The target is a YqcC-like domain-containing protein.

Target sequence: MTLHQQVRQRLFDIEQAMRDAEIWQPQPPARAAFDSVEPFCIDTMEAQQWLQWILLPRMHALLDRDAPLPQRFALTPYFEEALPEAQALLQQLRQLDSLLGGEAHD

Starting nanobody, numbered sequentially along the chain: EVQLVESGGGLVKPGGSLRLSCAASGFTKSSITWAWFRQAPGKEREFVSAIVNRIFDFYARSVKGRFTISRDNAKNSLYLQMNSLRAEDTAVYYCAAIRNQEFDFDDEDVYYWGQGTLVTVSS

All structures and effects described here are computed predictions, not experimental measurements.

The first candidate carries D57I+F103W. In CDR2, D57 forms a salt bridge with target R72 and a backbone hydrogen bond with target Q71, while F103 in CDR3 rests on target R58 and L62. Predicted affinity rises, and the candidate becomes the parent sequence. I57 gives up the salt bridge but keeps the backbone bond, and W103 meets the same helical residues as before. The larger indole may cover them better, although neither replacement can be credited separately.

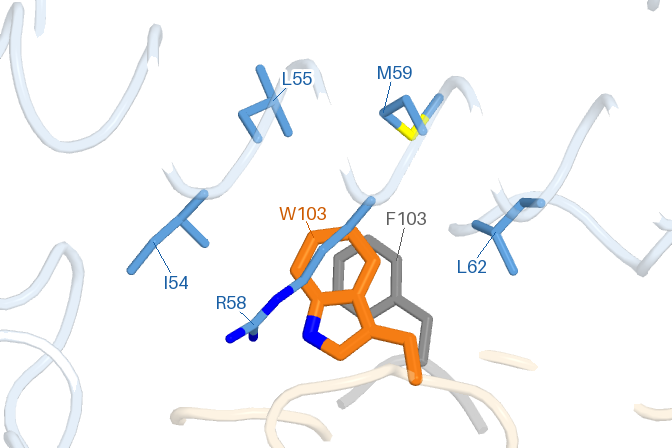
F103W beside target L55, R58, M59 and L62, with the old side chain in gray, the new one in orange and target residues in blue. These views use one predicted model apiece and draw its polar contacts as dashes; the discussion ignores those that don't recur across predictions.

In F58Y+D106T, a hydroxyl is added to a CDR2 ring lying against target L62, L69 and P70, and a CDR3 aspartate with no stable target contact is replaced. Predicted affinity falls sharply, so the parent sequence stands. No reliable binding pose emerges. A hydroxyl may be costly to bury with the ring in this placement, but the two replacements are not tested apart here.

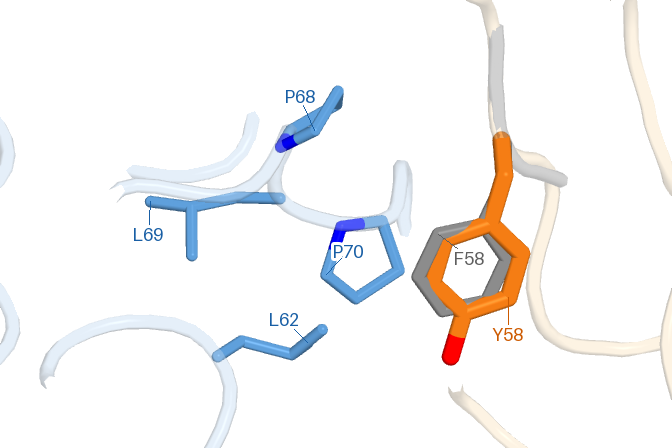
F58Y overlaid on the parent pose, near target L62, P68, L69 and P70.

The next candidate is I55L+Q101H. Binder I55 in CDR2 contacts target P39 and F40, and the backbone of Q101 in CDR3 hydrogen-bonds to target R58. With predicted affinity essentially unchanged, neither replacement is kept. The new residues preserve these interactions, and H101 also leans on target R58. Elsewhere, binder S31 takes over from I32 against target V37 and some other contacts lapse, so gains and losses may cancel.

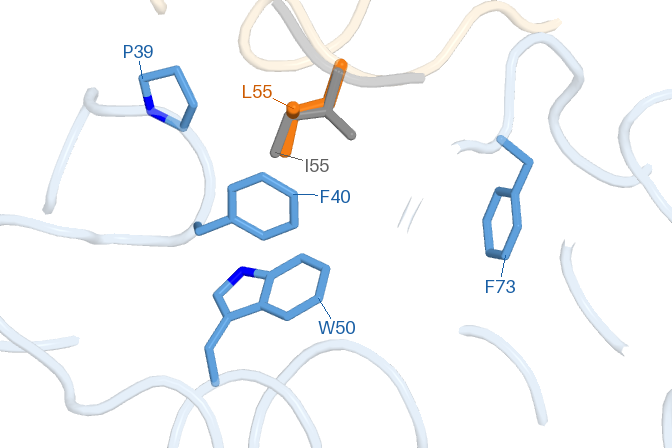
I55L with target P39, F40, W50 and F73.

F58Y+Q101N again alters the ring facing target L62, L69 and P70, this time while shortening the glutamine whose backbone bonds to target R58. The result is a large fall in predicted affinity, and the candidate is discarded. The binder cannot be placed with confidence. Suspicion rests on the tyrosine shared with the second candidate, at least in this version of CDR2.

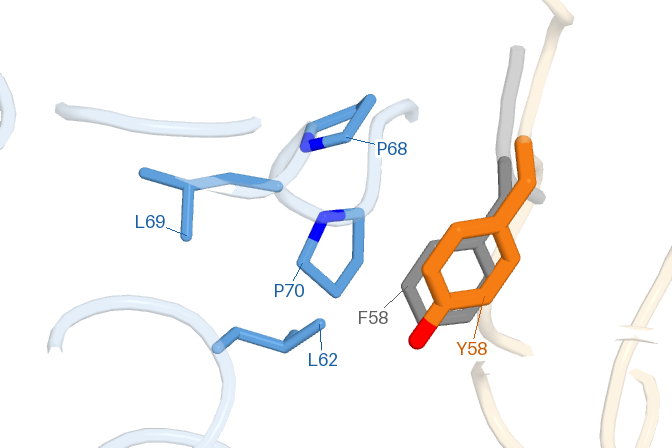
F58Y among target L62, P68, L69 and P70.

F56H+D104S replaces a CDR2 phenylalanine seated against target W50, L55 and P70, together with a CDR3 aspartate that only grazes target R65. Predicted affinity drops steeply, and the pair is set aside. There is no dependable model of the new contacts. A smaller, more polar histidine plausibly suits this hydrophobic patch poorly, though D104S may contribute.

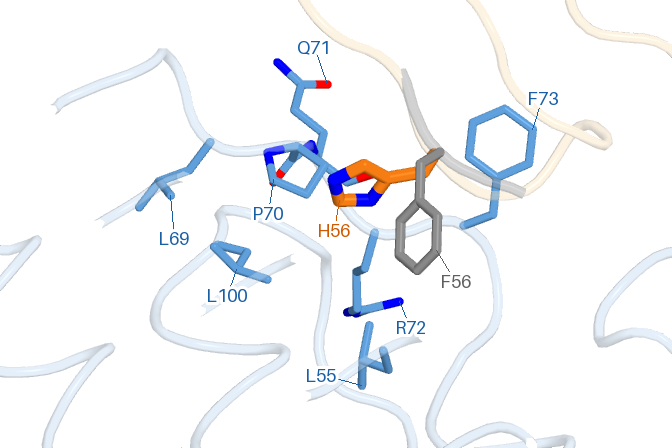
F56H superimposed on the parent pose, with target L55, L69, P70 and F73.

The single replacement V52I enlarges a CDR2 residue that has no persistent contact with the target. Predicted affinity falls, and valine is retained. I52 does not engage the target either, but binder N53 loses its hydrogen bond to the backbone of target E38, and binder R54 loses both its salt bridge to E38 and its packing against target P39. The added bulk probably acts indirectly, by displacing its neighbours in the loop.

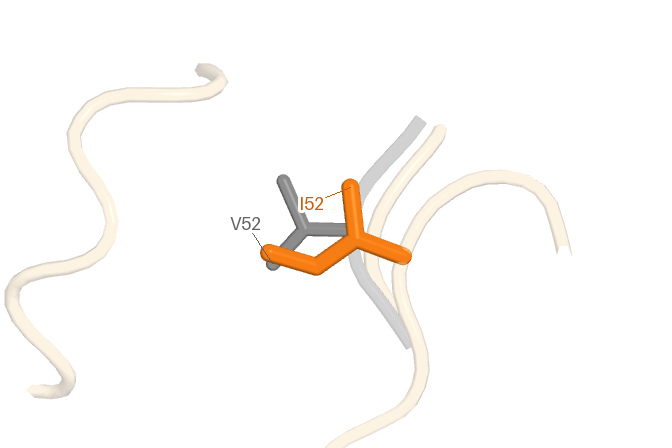
V52I, with no target residue near enough to be drawn.

N53P+F58Y changes two CDR2 positions: N53, which hydrogen-bonds to the backbone of target E38, and F58, which lies on target L62, L69 and P70. Predicted affinity rises, and both replacements enter the parent sequence. The pose shifts, with P53 just brushing target P39, while Y58 lies along target P68, L69 and P70 and hydrogen-bonds to the P68 backbone. Binder I55 leaves target P39 but gains contact with W50 and a backbone bond to A74, and binder R54 exchanges its salt bridge for packing on target F40. Since F58Y fares badly in both earlier pairings, proline may reshape the loop so that the hydroxyl finds a partner.

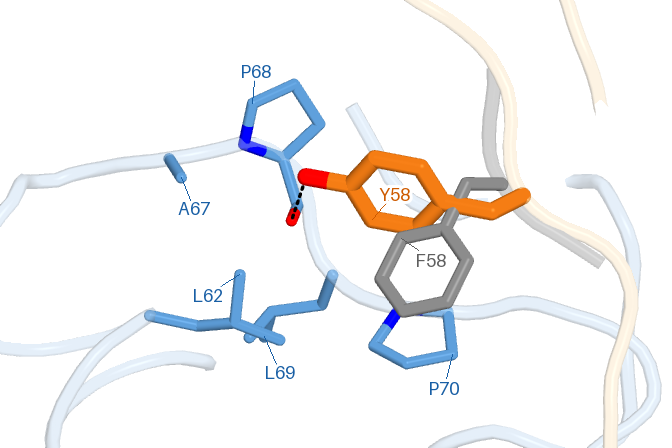
F58Y next to target L62, A67, P68, L69 and P70.

R54G+Q101N removes a CDR2 side chain that covers target P39 and F40 and shortens Q101, now bonded to the backbone of target E38. A steep fall in predicted affinity follows, leaving the parent sequence in place. G54 makes only glancing contact with target A74, and N101 bonds to the backbone of target F34 instead. Lost packing and a looser loop could matter in this parent, but the contacts do not single out a cause.

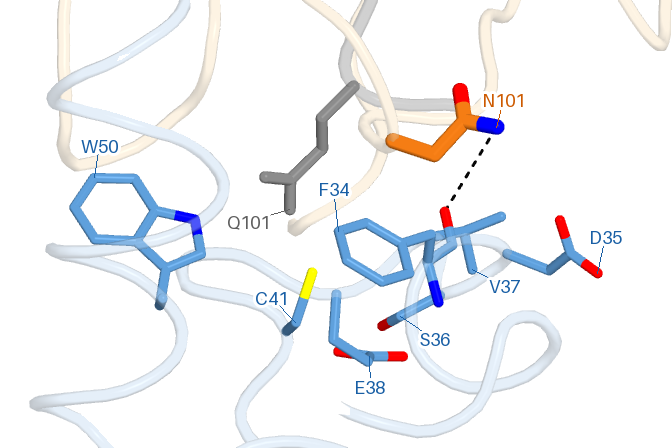
Q101N beside target F34 through E38, C41 and W50.

In S31R+P53V, both original residues face target P39, with S31 of CDR1 resting against it and P53 scarcely reaching it. Predicted affinity falls far below that of the parent sequence, which is retained. No convincing pose is found. Arginine may be too large for the space beside P39, or valine may release a backbone constraint that accommodates binder Y58.

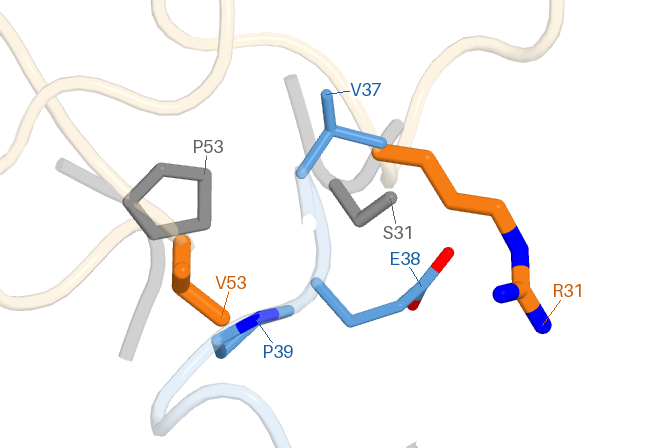
S31R+P53V overlaid on the parent pose, near target V37, E38 and P39.

I55F+E102Q involves I55, which contacts target F40 and W50 and pairs with the backbone of A74, and E102 of CDR3, which forms a salt bridge with target R58. The candidate loses much of the predicted affinity and is dropped. Its placement on the target is uncertain. Crowding by the phenyl ring and loss of the negative charge are both reasonable explanations.

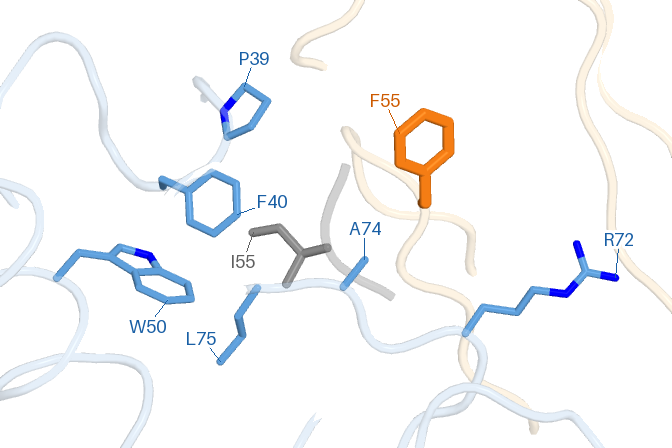
I55F laid onto the parent pose, with target P39, F40, W50 and A74.

N100P alters a CDR3 residue that only skims target D35, S36 and V37. Here predicted affinity rises, and the proline is carried forward. P100 packs against target V37, while binder Q101 gains contact with target C41, and binder P53 and I55 settle onto target P39 as R54 leaves it. Proline probably supplies a nonpolar surface for the valine and also steadies CDR3 by restricting its backbone.

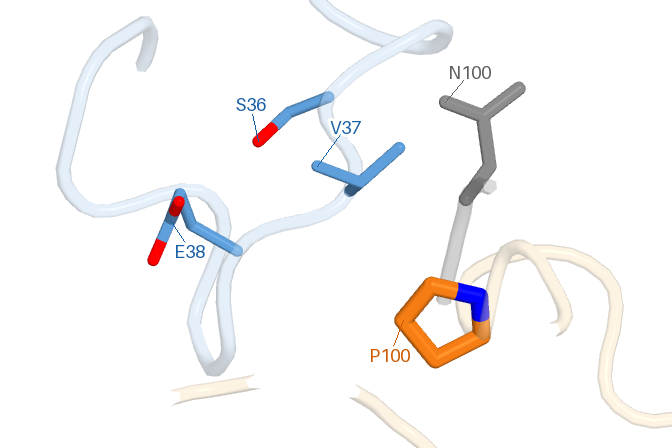
N100P near target S36, V37 and E38, with the previous binder laid onto the new pose.

R54G is next made alone, removing a side chain that now rests only on target F40. Predicted affinity holds level, and the parent sequence keeps its arginine. G54 lies at the edge of contact with target F40 and A74, and binder W103 loses touch with target F73. The arginine thus appears dispensable in the parent containing P100.

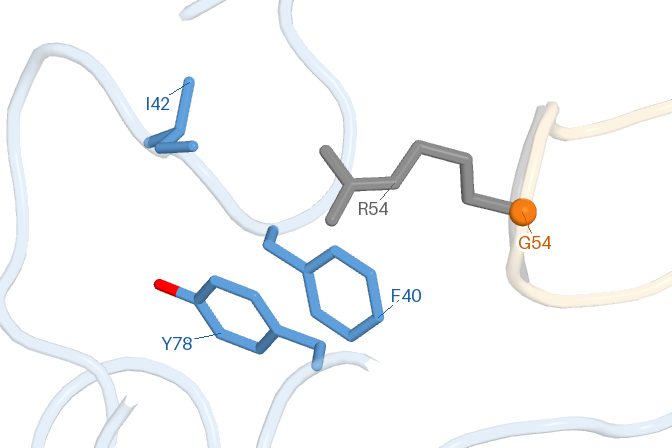
R54G with target F40, I42 and Y78.

Q101N+E102D shortens two adjacent CDR3 side chains. Q101 hydrogen-bonds to the backbone of target S36 and E38 and touches C41, E102 forms the salt bridge with target R58, and both bond to that arginine through their backbones. There is no appreciable change in predicted affinity, and the pair is not adopted. N101 bonds to target F34, S36 and R58 and contacts target I54, while D102 keeps the salt bridge but not the backbone bond. The target loop seems to offer alternative partners to a shorter amide.

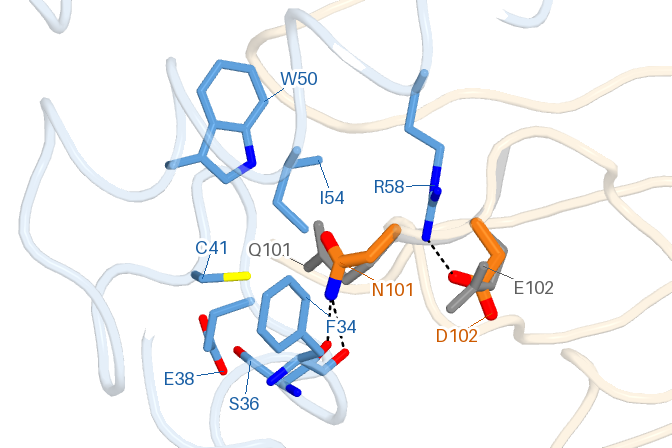
Q101N+E102D among target F34, S36, E38, C41, I54 and R58.

E102D alone shortens the glutamate that holds target R58 by a salt bridge and a backbone hydrogen bond. Predicted affinity is about the same, so E102 stays. D102 hardly reaches the arginine, which suggests that this close pairing adds little, as is common for salt bridges exposed to water.

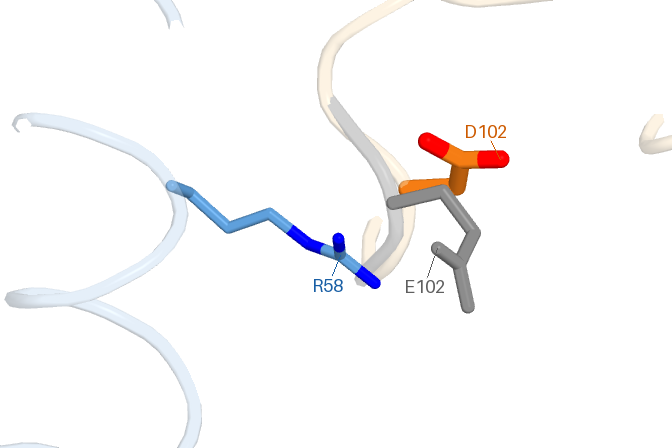
E102D beside target R58.

R54G+Y58Q replaces the arginine on target F40 and the tyrosine that spans target L62, P68, L69 and P70 while bonding to the P68 backbone. This combination lowers predicted affinity and is not kept. G54 again only grazes the target, and Q58 preserves the hydrogen bond but loses the packing. Because R54G alone is neutral in the same parent, loss of the aromatic ring is the likely cause.

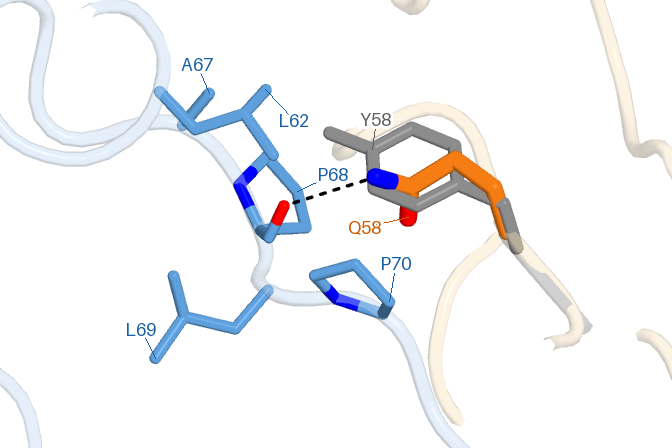
Y58Q with target L62, A67, P68, L69 and P70.

W34M+Q101N pairs a CDR1 position lacking any steady target contact with the glutamine that engages target S36, E38, C41 and R58. Predicted affinity neither rises nor falls noticeably, and the parent sequence is unchanged. M34 likewise makes no lasting contact, and N101 again bonds to target F34, S36 and R58 and touches target I54. Contacts gained and lost elsewhere appear to balance.

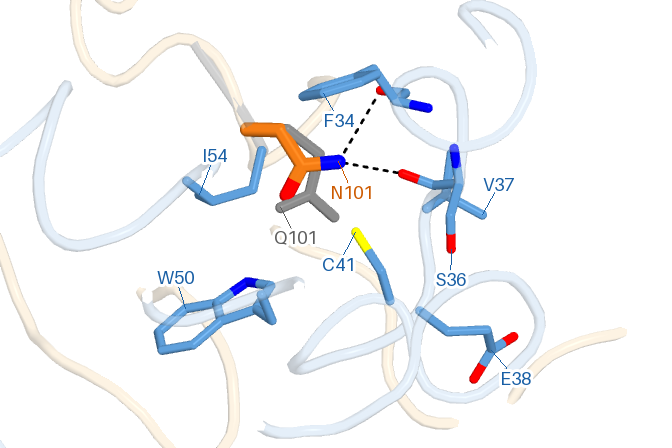
Q101N near target F34, S36, E38, C41 and I54.

I55F+F56Y enlarges two neighbours in CDR2. I55 sits against target P39, F40 and W50 with a backbone bond to A74, and F56 against target P70 and F73. Predicted affinity falls heavily, and both replacements are rejected. Modelling yields no trustworthy pose. Both candidates containing I55F behave this way, consistent with limited room at that position, although burial of the Y56 hydroxyl could also be costly.

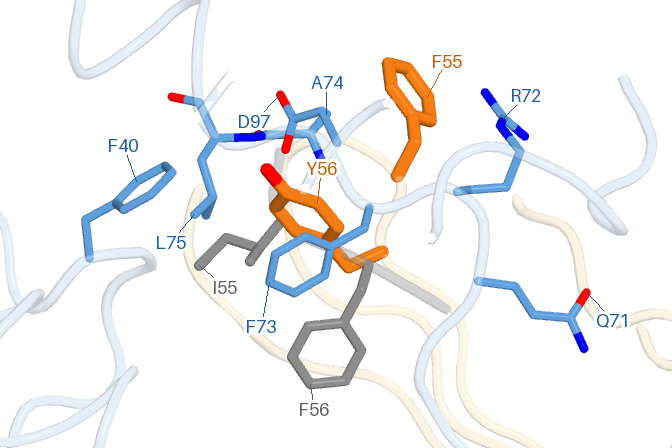
I55F+F56Y superimposed on the parent pose, with target F40 and Q71 through L75.

D106T alone removes a charge from a CDR3 position that has no regular contact with the target. Predicted affinity stays where it was, and the aspartate remains. T106 gains no partner, and binder W103 loses contact with target F73 at no evident cost. This indirectly points to F58Y as the burden in the second candidate, though the parent sequences differ.

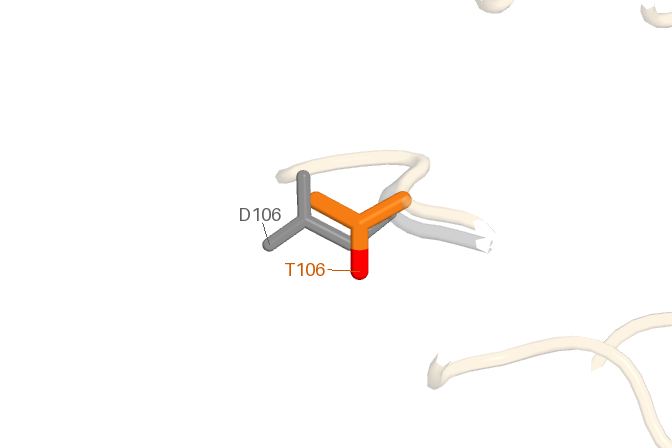
D106T, with no target residue close enough to be shown.

The best design carries N53P+D57I+F58Y+N100P+F103W. Its interface is modelled with confidence, and its predicted affinity is far above that of the starting nanobody.

Final sequence: EVQLVESGGGLVKPGGSLRLSCAASGFTKSSITWAWFRQAPGKEREFVSAIVPRIFIYYARSVKGRFTISRDNAKNSLYLQMNSLRAEDTAVYYCAAIRPQEWDFDDEDVYYWGQGTLVTVSS

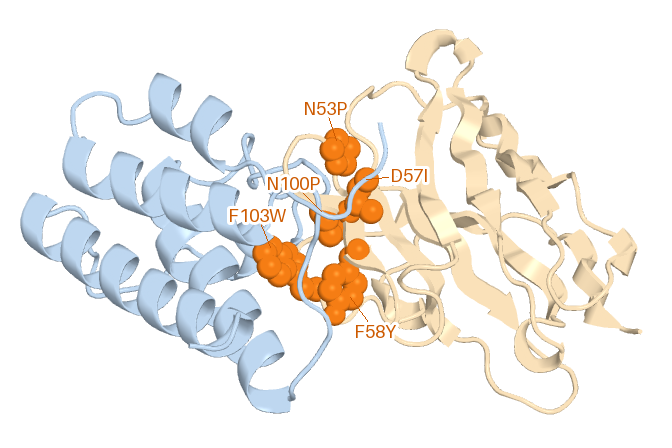
The whole final complex, with the target in pale blue, the binder in pale orange and side chains that differ from the start as orange spheres.

The predictions favor a binder whose CDR2 combines hydrophobic packing with hydrogen bonds to the target backbone. Position 55 suits an aliphatic side chain against target P39, F40 and W50, and position 56 a phenylalanine against target P70 and F73. Position 57 pairs with the backbone of target Q71 and needs no negative charge. Position 58 calls for an aromatic ring over target L62 and P68 to P70, with tyrosine favored only alongside binder P53.

In CDR3, the predictions favor proline at 100 against target V37 and a large aromatic at 103 on the target helix bearing L55, R58, M59 and L62, although tryptophan is introduced only together with D57I. Once P100 is present, binder positions 34, 54, 101, 102 and 106 tolerate the replacements tried, without predicted gain. The changes to avoid are added bulk at 52 and loss of the ring at 58 and, on the weaker evidence of paired replacements, an aromatic at 55, a polar ring at 56, and arginine at 31 combined with loss of P53.